A cysteine lies on a strand at the heart of this binding site, among mostly nonpolar neighbours and flanked by helices and loops. The target is a putative DNA-binding domain-containing protein from Photorhabdus, possibly just one domain of it, and the binder is a 72-residue helical miniprotein.

Target sequence: MKAHHSVPVLLSSAEEAFSTLIRTRNIEGKALSPGEILYRKIIRENIDSVLQSVFPLFCQNISGDCMCTLVNDFIYAHCASQPEFHQIATELLIFICHQKNIPLRYLALLEYEWLIYSIEIDDSNVSKGQKIISLTEKMHCVDIIINPTLKITCLPFQIKKGKPCYENFPLMYYYIIYRKRDNSIYQKNINDQDLKLISEINGRMTVETFIQRDSLSLFSDENLMSWLETNSSDEVLLLKYRG

Starting binder: MKKKKKKLKKKLKELKKELDDLWQERNEELKAKAKSGDPEIRDEGYEQLWEYRRKLIELINEWRELNELYGD

Predicted complex (target, then binder):
């Protein structure tokens, strides 16, 4: 996770001064001042804002009562631990993924939405690849560079029009999620072979080195080169002359 | 810089071995188990397949992130 964009500091030192009062669920017989009431409302509104901004699909699938309980428990457990918006999102993901009563499909959806958010805020540059004339002849001097924003996940649902499709539940699907040069985010369902090929690209390596890996000896050179060209066109990776 | 690069290279080699060992695992066996007509076997197979695939993806992502720093 790269936390590199600035977010207003909503969790100031004043929040720390009120943390005990906020975490107390039952203040029987004690009237709260207007300032204390407003402060509690602001803290909850910040958490709700993070949930709606980062995890809108998760929020749509969780009942209002369950969401209220989750937020109350989160505030009780985590008050003032992380002041920035993106850090709150990460803490929410960790907290909710440890809850025993949330179905796996909703936890996977939460993780998926967090991945989308993390890719949106990733400041890596997605470079334009080069058109390689005669890759077979030039494979010793052409580098393979995986899209630096690319993440791999496994989902118990397909993504259709940006939403989960549970039609084939309980099957599981591999996805790569990445940002193209125009900053749009793509989700691509991949198979076991694609996953293997992506996993064999380490750092910056030449096409020759990739094709000659022992683990890939069962693939023809033509199929590997075609795979590289297709995925370069899709911006999953880029090809660049060395030097 | 040499010492840090050597330690990272050792970590990369260990991750690759762990990934290769896990890749020999039962992906097709667990897929078949998760499609069983018996609900108890199917639910167990689904949970095992989920844990297997999550671990595999975690290792692949870690492998790729470390390689972006020091891959050859």
């Amino acid at each position: 996770m790269k936390a590199h964009h600035s977010v207003p500091v909503l969790l100031s030192s004043a929040e720390e001064a009120f943390s005990t009062l906020i975490r107390t669920r039952n203040i029987e017989g004690k009237a709260l001042s207007p300032g204390e009431i407003l402060y509690r409302k602001i803290i909850r509104e910040n958490i709700d804002s993070v949930l709606q901004s980062v995890f809108p699909l998760f929020c749509q699938n969780i009942s209002g009562d369950c969401m209220c309980t989750l937020v109350n428990d989160f505030i009780y457990a985590h008050c003032a631990s992380q002041p920035e918006f993106h850090q709150i999102a990460t803490e929410l993901l960790i907290f909710i993924c440890h809850q025993k009563n949330i179905p796996l499909r909703y936890l996977a959806l939460l993780e998926y939405e967090w991945l989308i958010y993390s890719i949106e805020i990733d400041d890596s540059n997605v470079s334009k690849g080069q058109k390689i004339i005669s890759l077979t002849e030039k494979m010793h001097c052409v580098d393979i560079i995986i899209n630096p924003t690319l993440k791999i996940t496994c989902l118990p649902f397909q993504i259709k029009k940006g939403k989960p499709c549970y039609e084939n539940f309980p099957l599981m699907y591999y996805y790569i999620i990445y940002r193209k040069r125009d900053n749009s985010i793509y989700q691509k369902n991949i198979n076991d072979q694609d996953l293997k090929l992506i996993s064999e690209i380490n750092g910056r390596m030449t096409v020759e080195t990739f094709i000659q890996r022992d683990s890939l000896s069962l693939f023809s050179d033509e199929n590997l080169m075609s795979w590289l060209e297709t995925n370069s066109s899709d911006e999953v990776l880029l090809l660049k002359y060395r030097g | 810089m040499k010492k840090k690069k050597k330690k990272l290279k050792k970590k990369l080699k260990e991750l690759k071995k762990e990934l290769d060992d896990l890749w020999q695992e039962r992906n097709e066996e667990l897929k078949a188990k998760a499609k069983s007509g018996d609900p108890e076997i199917r639910d167990e197979g689904y949970e095992q397949l989920w844990e297997y695939r999550r671990k595999l993806i975690e290792l692949i992502n870690e492998w790729r992130e470390l390689n972006e720093l020091y891959g050859d």

All structures and binding effects here are computed, and only experiments could confirm them. Each variant is compared with the parent, the best design so far. Residues numbered above 100 belong to the target, and the rest to the binder unless stated otherwise.

## Variant 1

Q: L49 rests on M172, R53 lies against C154 and hydrogen-bonds to M172 and Y174, and I57 covers I152, T153, C154 and Y174. What is the predicted net effect of L49->V, R53->Y and I57->V?

A: A large loss, with no reliable bound arrangement. Two shortened side chains and a rigid ring may fit the strands poorly, but their effects cannot be separated.

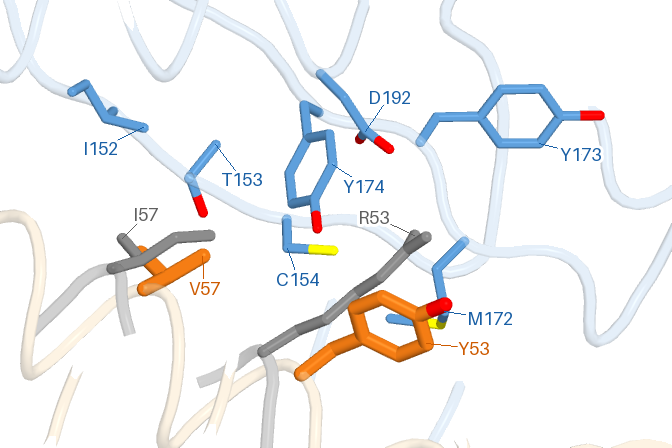
R53->Y and I57->V near target C154, M172 and Y174, with old side chains gray, new ones orange and target residues blue. Each close-up shows one of several predicted models, with close polar atoms joined by dashes; a bond that most other predictions lack is treated as absent in the text.

## Variant 2

Q: W23 touches L195, K196 and S199, E47 has no lasting contact, and R64 only grazes the area around I146 and I198. Do W23->F, E47->M and R64->H improve or worsen predicted binding?

A: They improve it, and this becomes the parent. F23 keeps the same partners and M47 still has none. H64 settles against I146 and I198 and hydrogen-bonds to the backbone of I198 and I201, while L56, I60 and N61 gain contacts. The compact histidine is a plausible contributor, though it is not tested alone.

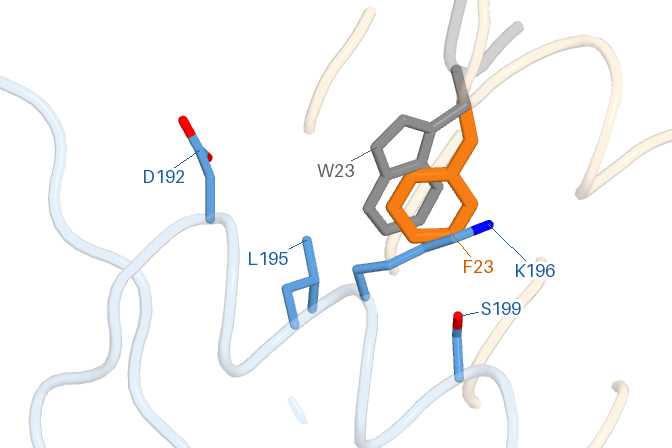
W23->F beside target L195, K196 and S199.

## Variant 3

Q: R53 lies across C154, M172 and Y174, hydrogen-bonding to the last. What is the computed verdict on R53->Q: tighter, looser or the same?

A: Much looser, and no dependable complex emerges. Glutamine is shorter and uncharged, so reach, positive charge or both probably matter here.

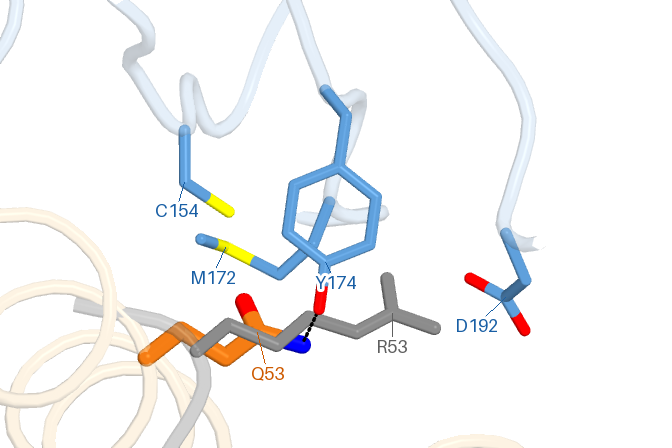
R53->Q near target C154, M172, Y174 and D192.

## Variant 4

Q: E68 leans on the loop residue P148. What does E68->R do to modelled binding?

A: It strengthens it, and R68 is carried forward. The arginine also leans on P148, so the contacts leave the gain from this charge reversal unexplained.

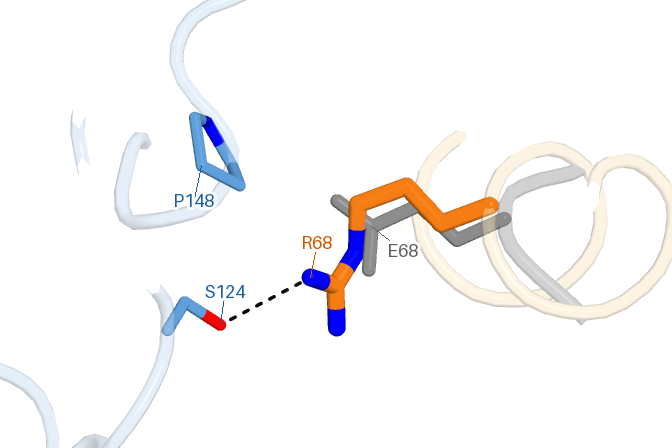
E68->R near target S124 and P148.

## Variant 5

Q: K35 has no regular partner, N61 touches K151 and hydrogen-bonds to the I152 backbone, and H64 bonds to the backbone of I198 and I201. If I introduce K35->F, N61->Y and H64->N, does predicted binding go down?

A: Yes, steeply, leaving no trustworthy pose. Disturbing two backbone-binding residues at once is a likely cause, but no single replacement can be blamed.

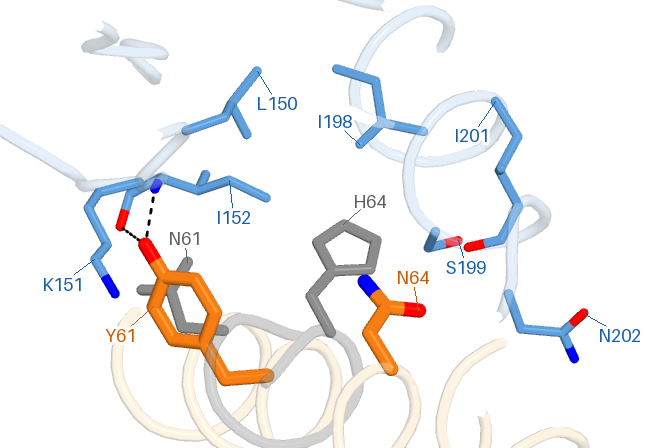
H64->N and N61->Y near target K151, I152, I198 and I201.

## Variant 6

Q: L12 makes no stable contact, F23 sits on K196 and S199, and H64 nestles by I146, I198 and I201. Is modelled binding impaired by L12->I, F23->I and H64->R?

A: Yes, severely, and the binder shifts. I23 loses its hold, while R64 touches only I152, without the histidine's hydrogen bonds. Giving up both rings may remove supports on either side of target S199.

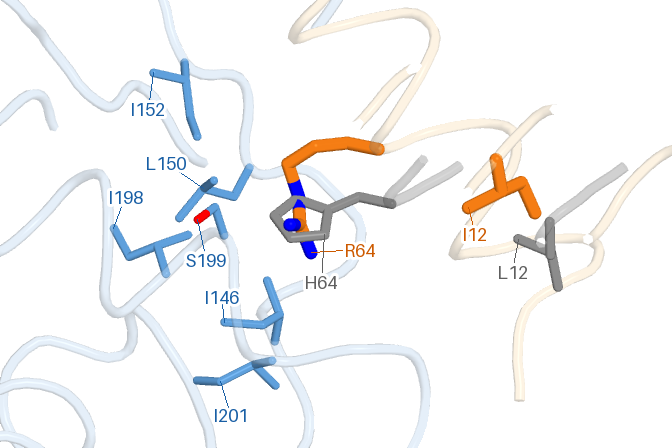
H64->R and L12->I, with target I146, I152, I198 and I201.

## Variant 7

Q: L19 just brushes S199. What net effect on binding is expected from L19->D?

A: A large loss. D19 finds no partner, the binder moves, and F23 leaves K196 and S199. Leucine may hold the binder's own helices in place, a job that suits a charged aspartate poorly.

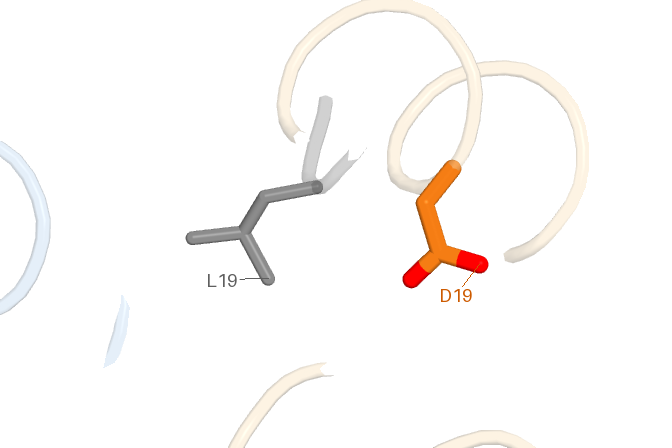
L19->D, with the parent binder overlaid on the variant's pose and no target residue near enough to draw.

## Variant 8

Q: In this parent, R53 covers C154, M172 and Y174, hydrogen-bonds to Y174 and forms a salt bridge with D192. W63 spans S199 through N202. Do R53->K and W63->Y improve or worsen computed binding?

A: They improve it, and both join the parent. K53 keeps the packing without the hydrogen bond or salt bridge, and Y63 touches only N202. Fewer contacts do not explain a gain, and neither replacement earns sole credit. Lysine does preserve a long, flexible, positive side chain.

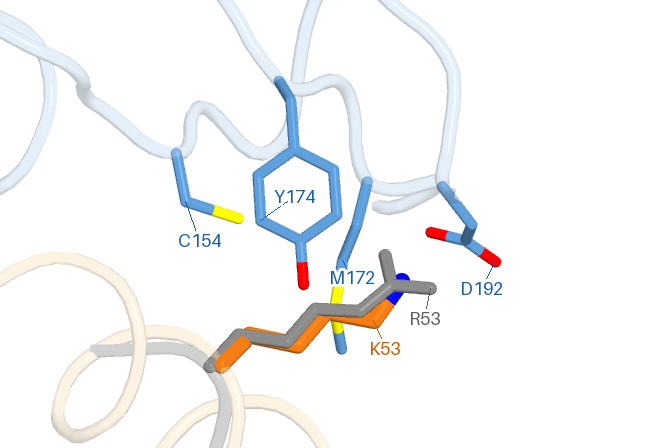
R53->K near target C154, M172, Y174 and D192.

## Variant 9

Q: K53 stretches over C154, M172 and Y174. Is predicted binding tighter, looser or the same with K53->F?

A: Looser. F53 keeps M172 and Y174 but misses C154, and L56 and I57 lose contacts with L195 and Y174 respectively. A stiff, neutral ring seems a poor substitute for a flexible, charged chain.

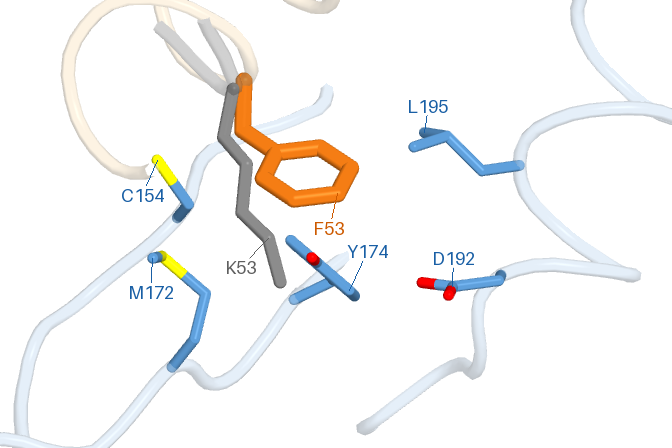
K53->F among target C154, M172, Y174 and L195.

## Variant 10

Q: E58 has no consistent partner, and N67 rests on N202. What do E58->L and N67->Q do to predicted binding?

A: They weaken it. L58 stays unengaged, and Q67 adds a hydrogen bond to the G203 backbone, but W50 loses C154, L155 and P156. The new bond at the edge may come at the expense of central packing.

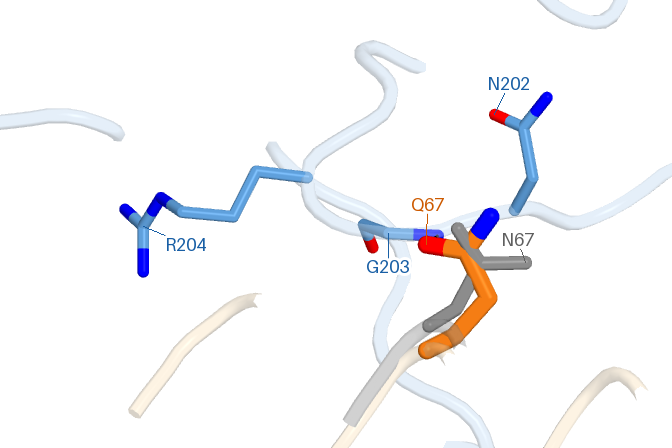
N67->Q beside target N202, G203 and R204.

## Variant 11

Q: With N67 again resting on N202, does computed binding go down if I introduce N67->Q alone?

A: Yes, it drops. Q67 again bonds to G203, and K31 and K53 form salt bridges with D192, yet K53 leaves C154 and L56 leaves L195. The longer side chain perhaps nudges the helix off its best seating.

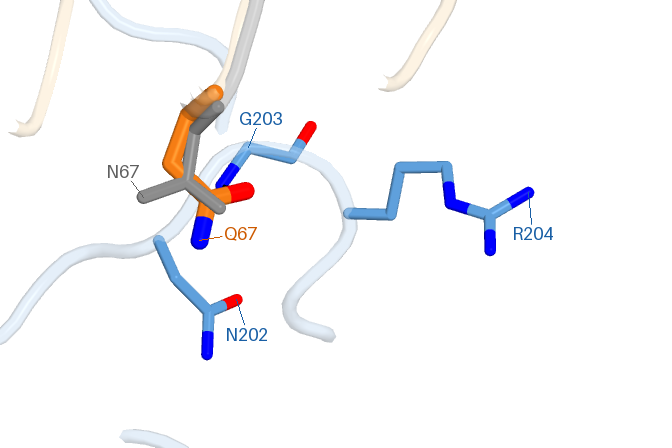
N67->Q alone, with target N202, G203 and R204.

## Variant 12

Q: W50 sits among L104, A108, C154, L155, P156 and M172. Is predicted binding impaired by W50->Y?

A: No, it is roughly preserved, and the parent keeps W50. Y50 gives up A108 and L155 but hydrogen-bonds to the C154 backbone. That bond may offset the smaller ring's reduced coverage.

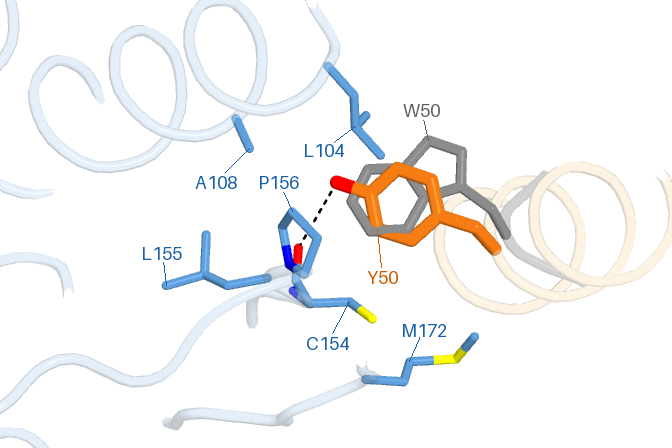
W50->Y among target L104, A108, C154, L155, P156 and M172.

## Variant 13

Q: F23 lies against K196 and S199, and N67 against N202. What is the modelled net effect of F23->D and N67->D?

A: A large loss, with the binder displaced. D23 has no lasting contact, and D67 trades N202 for a bond to the G203 backbone. Losing the ring and adding negative charge near E200 could both hurt.

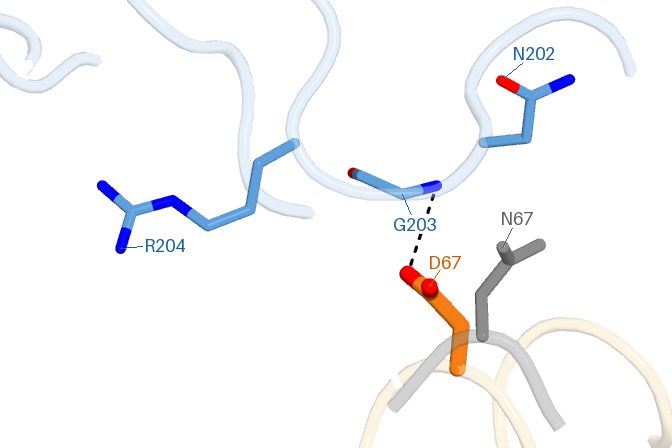
N67->D beside target N202, G203 and R204.

## Variant 14

Q: I57 covers I152 through C154 and Y174, N61 meets K151 and bonds to the I152 backbone, and Y70 has no steady partner. Do I57->W, N61->V and Y70->D improve or worsen predicted binding?

A: They worsen it greatly, and no convincing complex forms. Tryptophan may crowd the strand, and valine's side chain cannot hydrogen-bond, but the three effects are entangled.

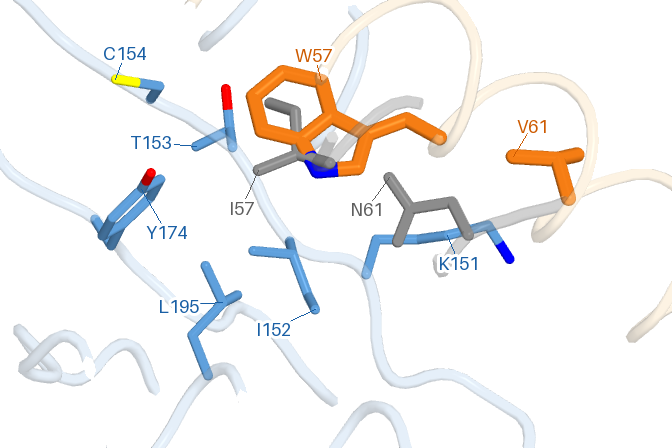
I57->W and N61->V near target K151, I152, C154 and Y174, with the variant overlaid on the parent's pose.

## Variant 15

Q: I57 contacts I152, T153, C154 and Y174. What is the computed verdict on I57->A: tighter, looser or the same?

A: About the same, so I57 stays. A57 retains I152 and T153, and K53 gains a hydrogen bond with Y174 involving the backbone. Isoleucine's bulk appears dispensable, which suggests that shortening it was not the main problem in variant 1.

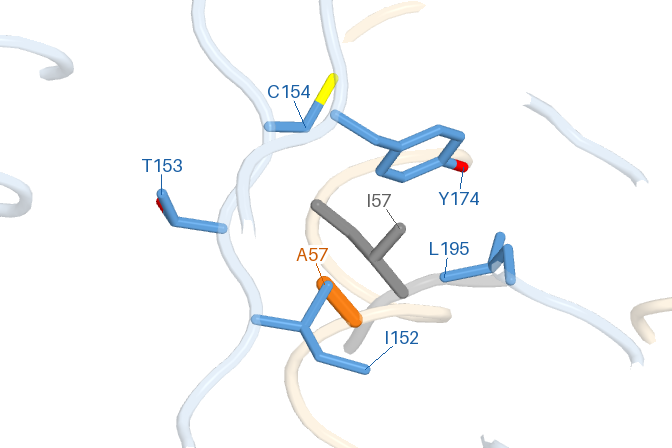
I57->A near target I152, T153, C154 and Y174.

## Variant 16

Q: H64 touches I146 and bonds to the backbone of I198 and I201, and N67 touches N202. R68, near K151, now bonds to the P148 backbone. What do H64->W, N67->D and R68->W do to modelled binding?

A: They weaken it sharply. W64 reaches L150 and I152 but loses the I198 bond, D67 adds a bond to G203, and W68 keeps only its packing on P148. N61 loses K151 and I152, so the added bulk may lift the helix from the strand.

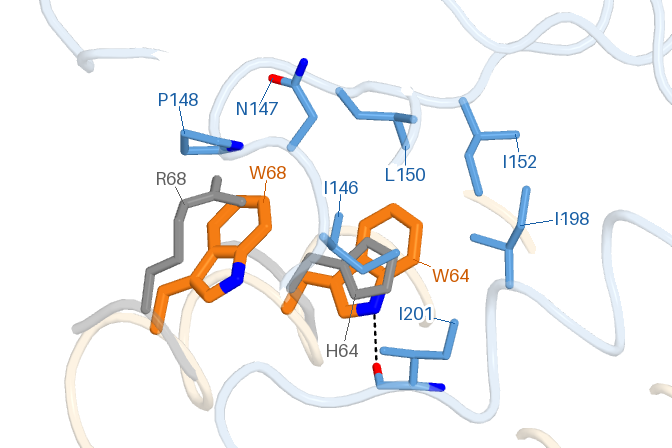
H64->W and R68->W near target I146, P148, I152, I198 and I201.

## Variant 17

Q: E58 makes no persistent target contact. If I introduce E58->L alone, does predicted binding go down?

A: No, it holds about steady, and E58 stays. L58 merely grazes the target's K2. Together with variant 11, this points to Q67 as the cause of the loss in variant 10.

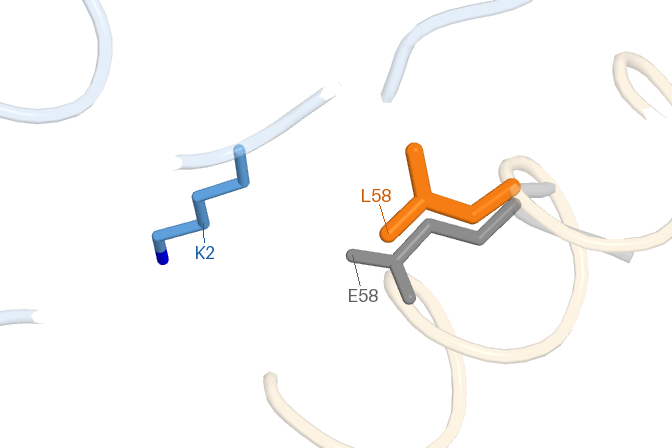
E58->L near target K2.

## What the target wants

The best design is variant 8, which carries W23->F, E47->M, R53->K, W63->Y, R64->H and E68->R. It has a confidently modelled interface and is predicted to bind far better than the starting design.

Final binder: MKKKKKKLKKKLKELKKELDDLFQERNEELKAKAKSGDPEIRDEGYMQLWEYKRKLIELINEYHELNRLYGD

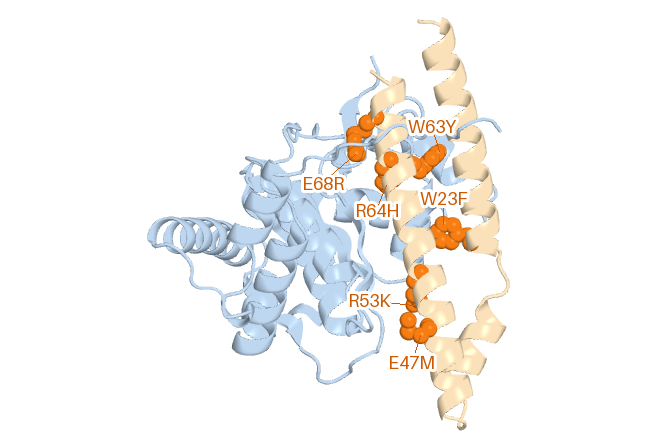
The final complex, with the target pale blue, the binder pale orange and side chains that differ from the start as orange spheres.

The binder's third helix carries most of the interface. The predictions favor tryptophan or tyrosine at 50 for the nonpolar patch around C154 and M172, alongside Y46 and L49. At 53 they favor long, flexible, positive lysine or arginine. Position 57 accepts isoleucine or alanine, with L56 and I60 packing on L195 nearby.

Further along, the favored design uses N61 and H64 to bond to the target's backbone, Y63 and N67 to meet N202, and R68 beside P148. The first helix contributes an aromatic ring at 23 and a supporting leucine at 19. Support for the choices at 23, 61, 63 and 64 comes only from combined replacements.

The predictions argue against aspartate at 19, glutamine or phenylalanine at 53, and glutamine at 67. Less certainly, they discourage removing the ring at 23 or placing bulky aromatics at 57, 61 and 64. An extra hydrogen bond at the edge does not appear worth a loss of packing at the centre.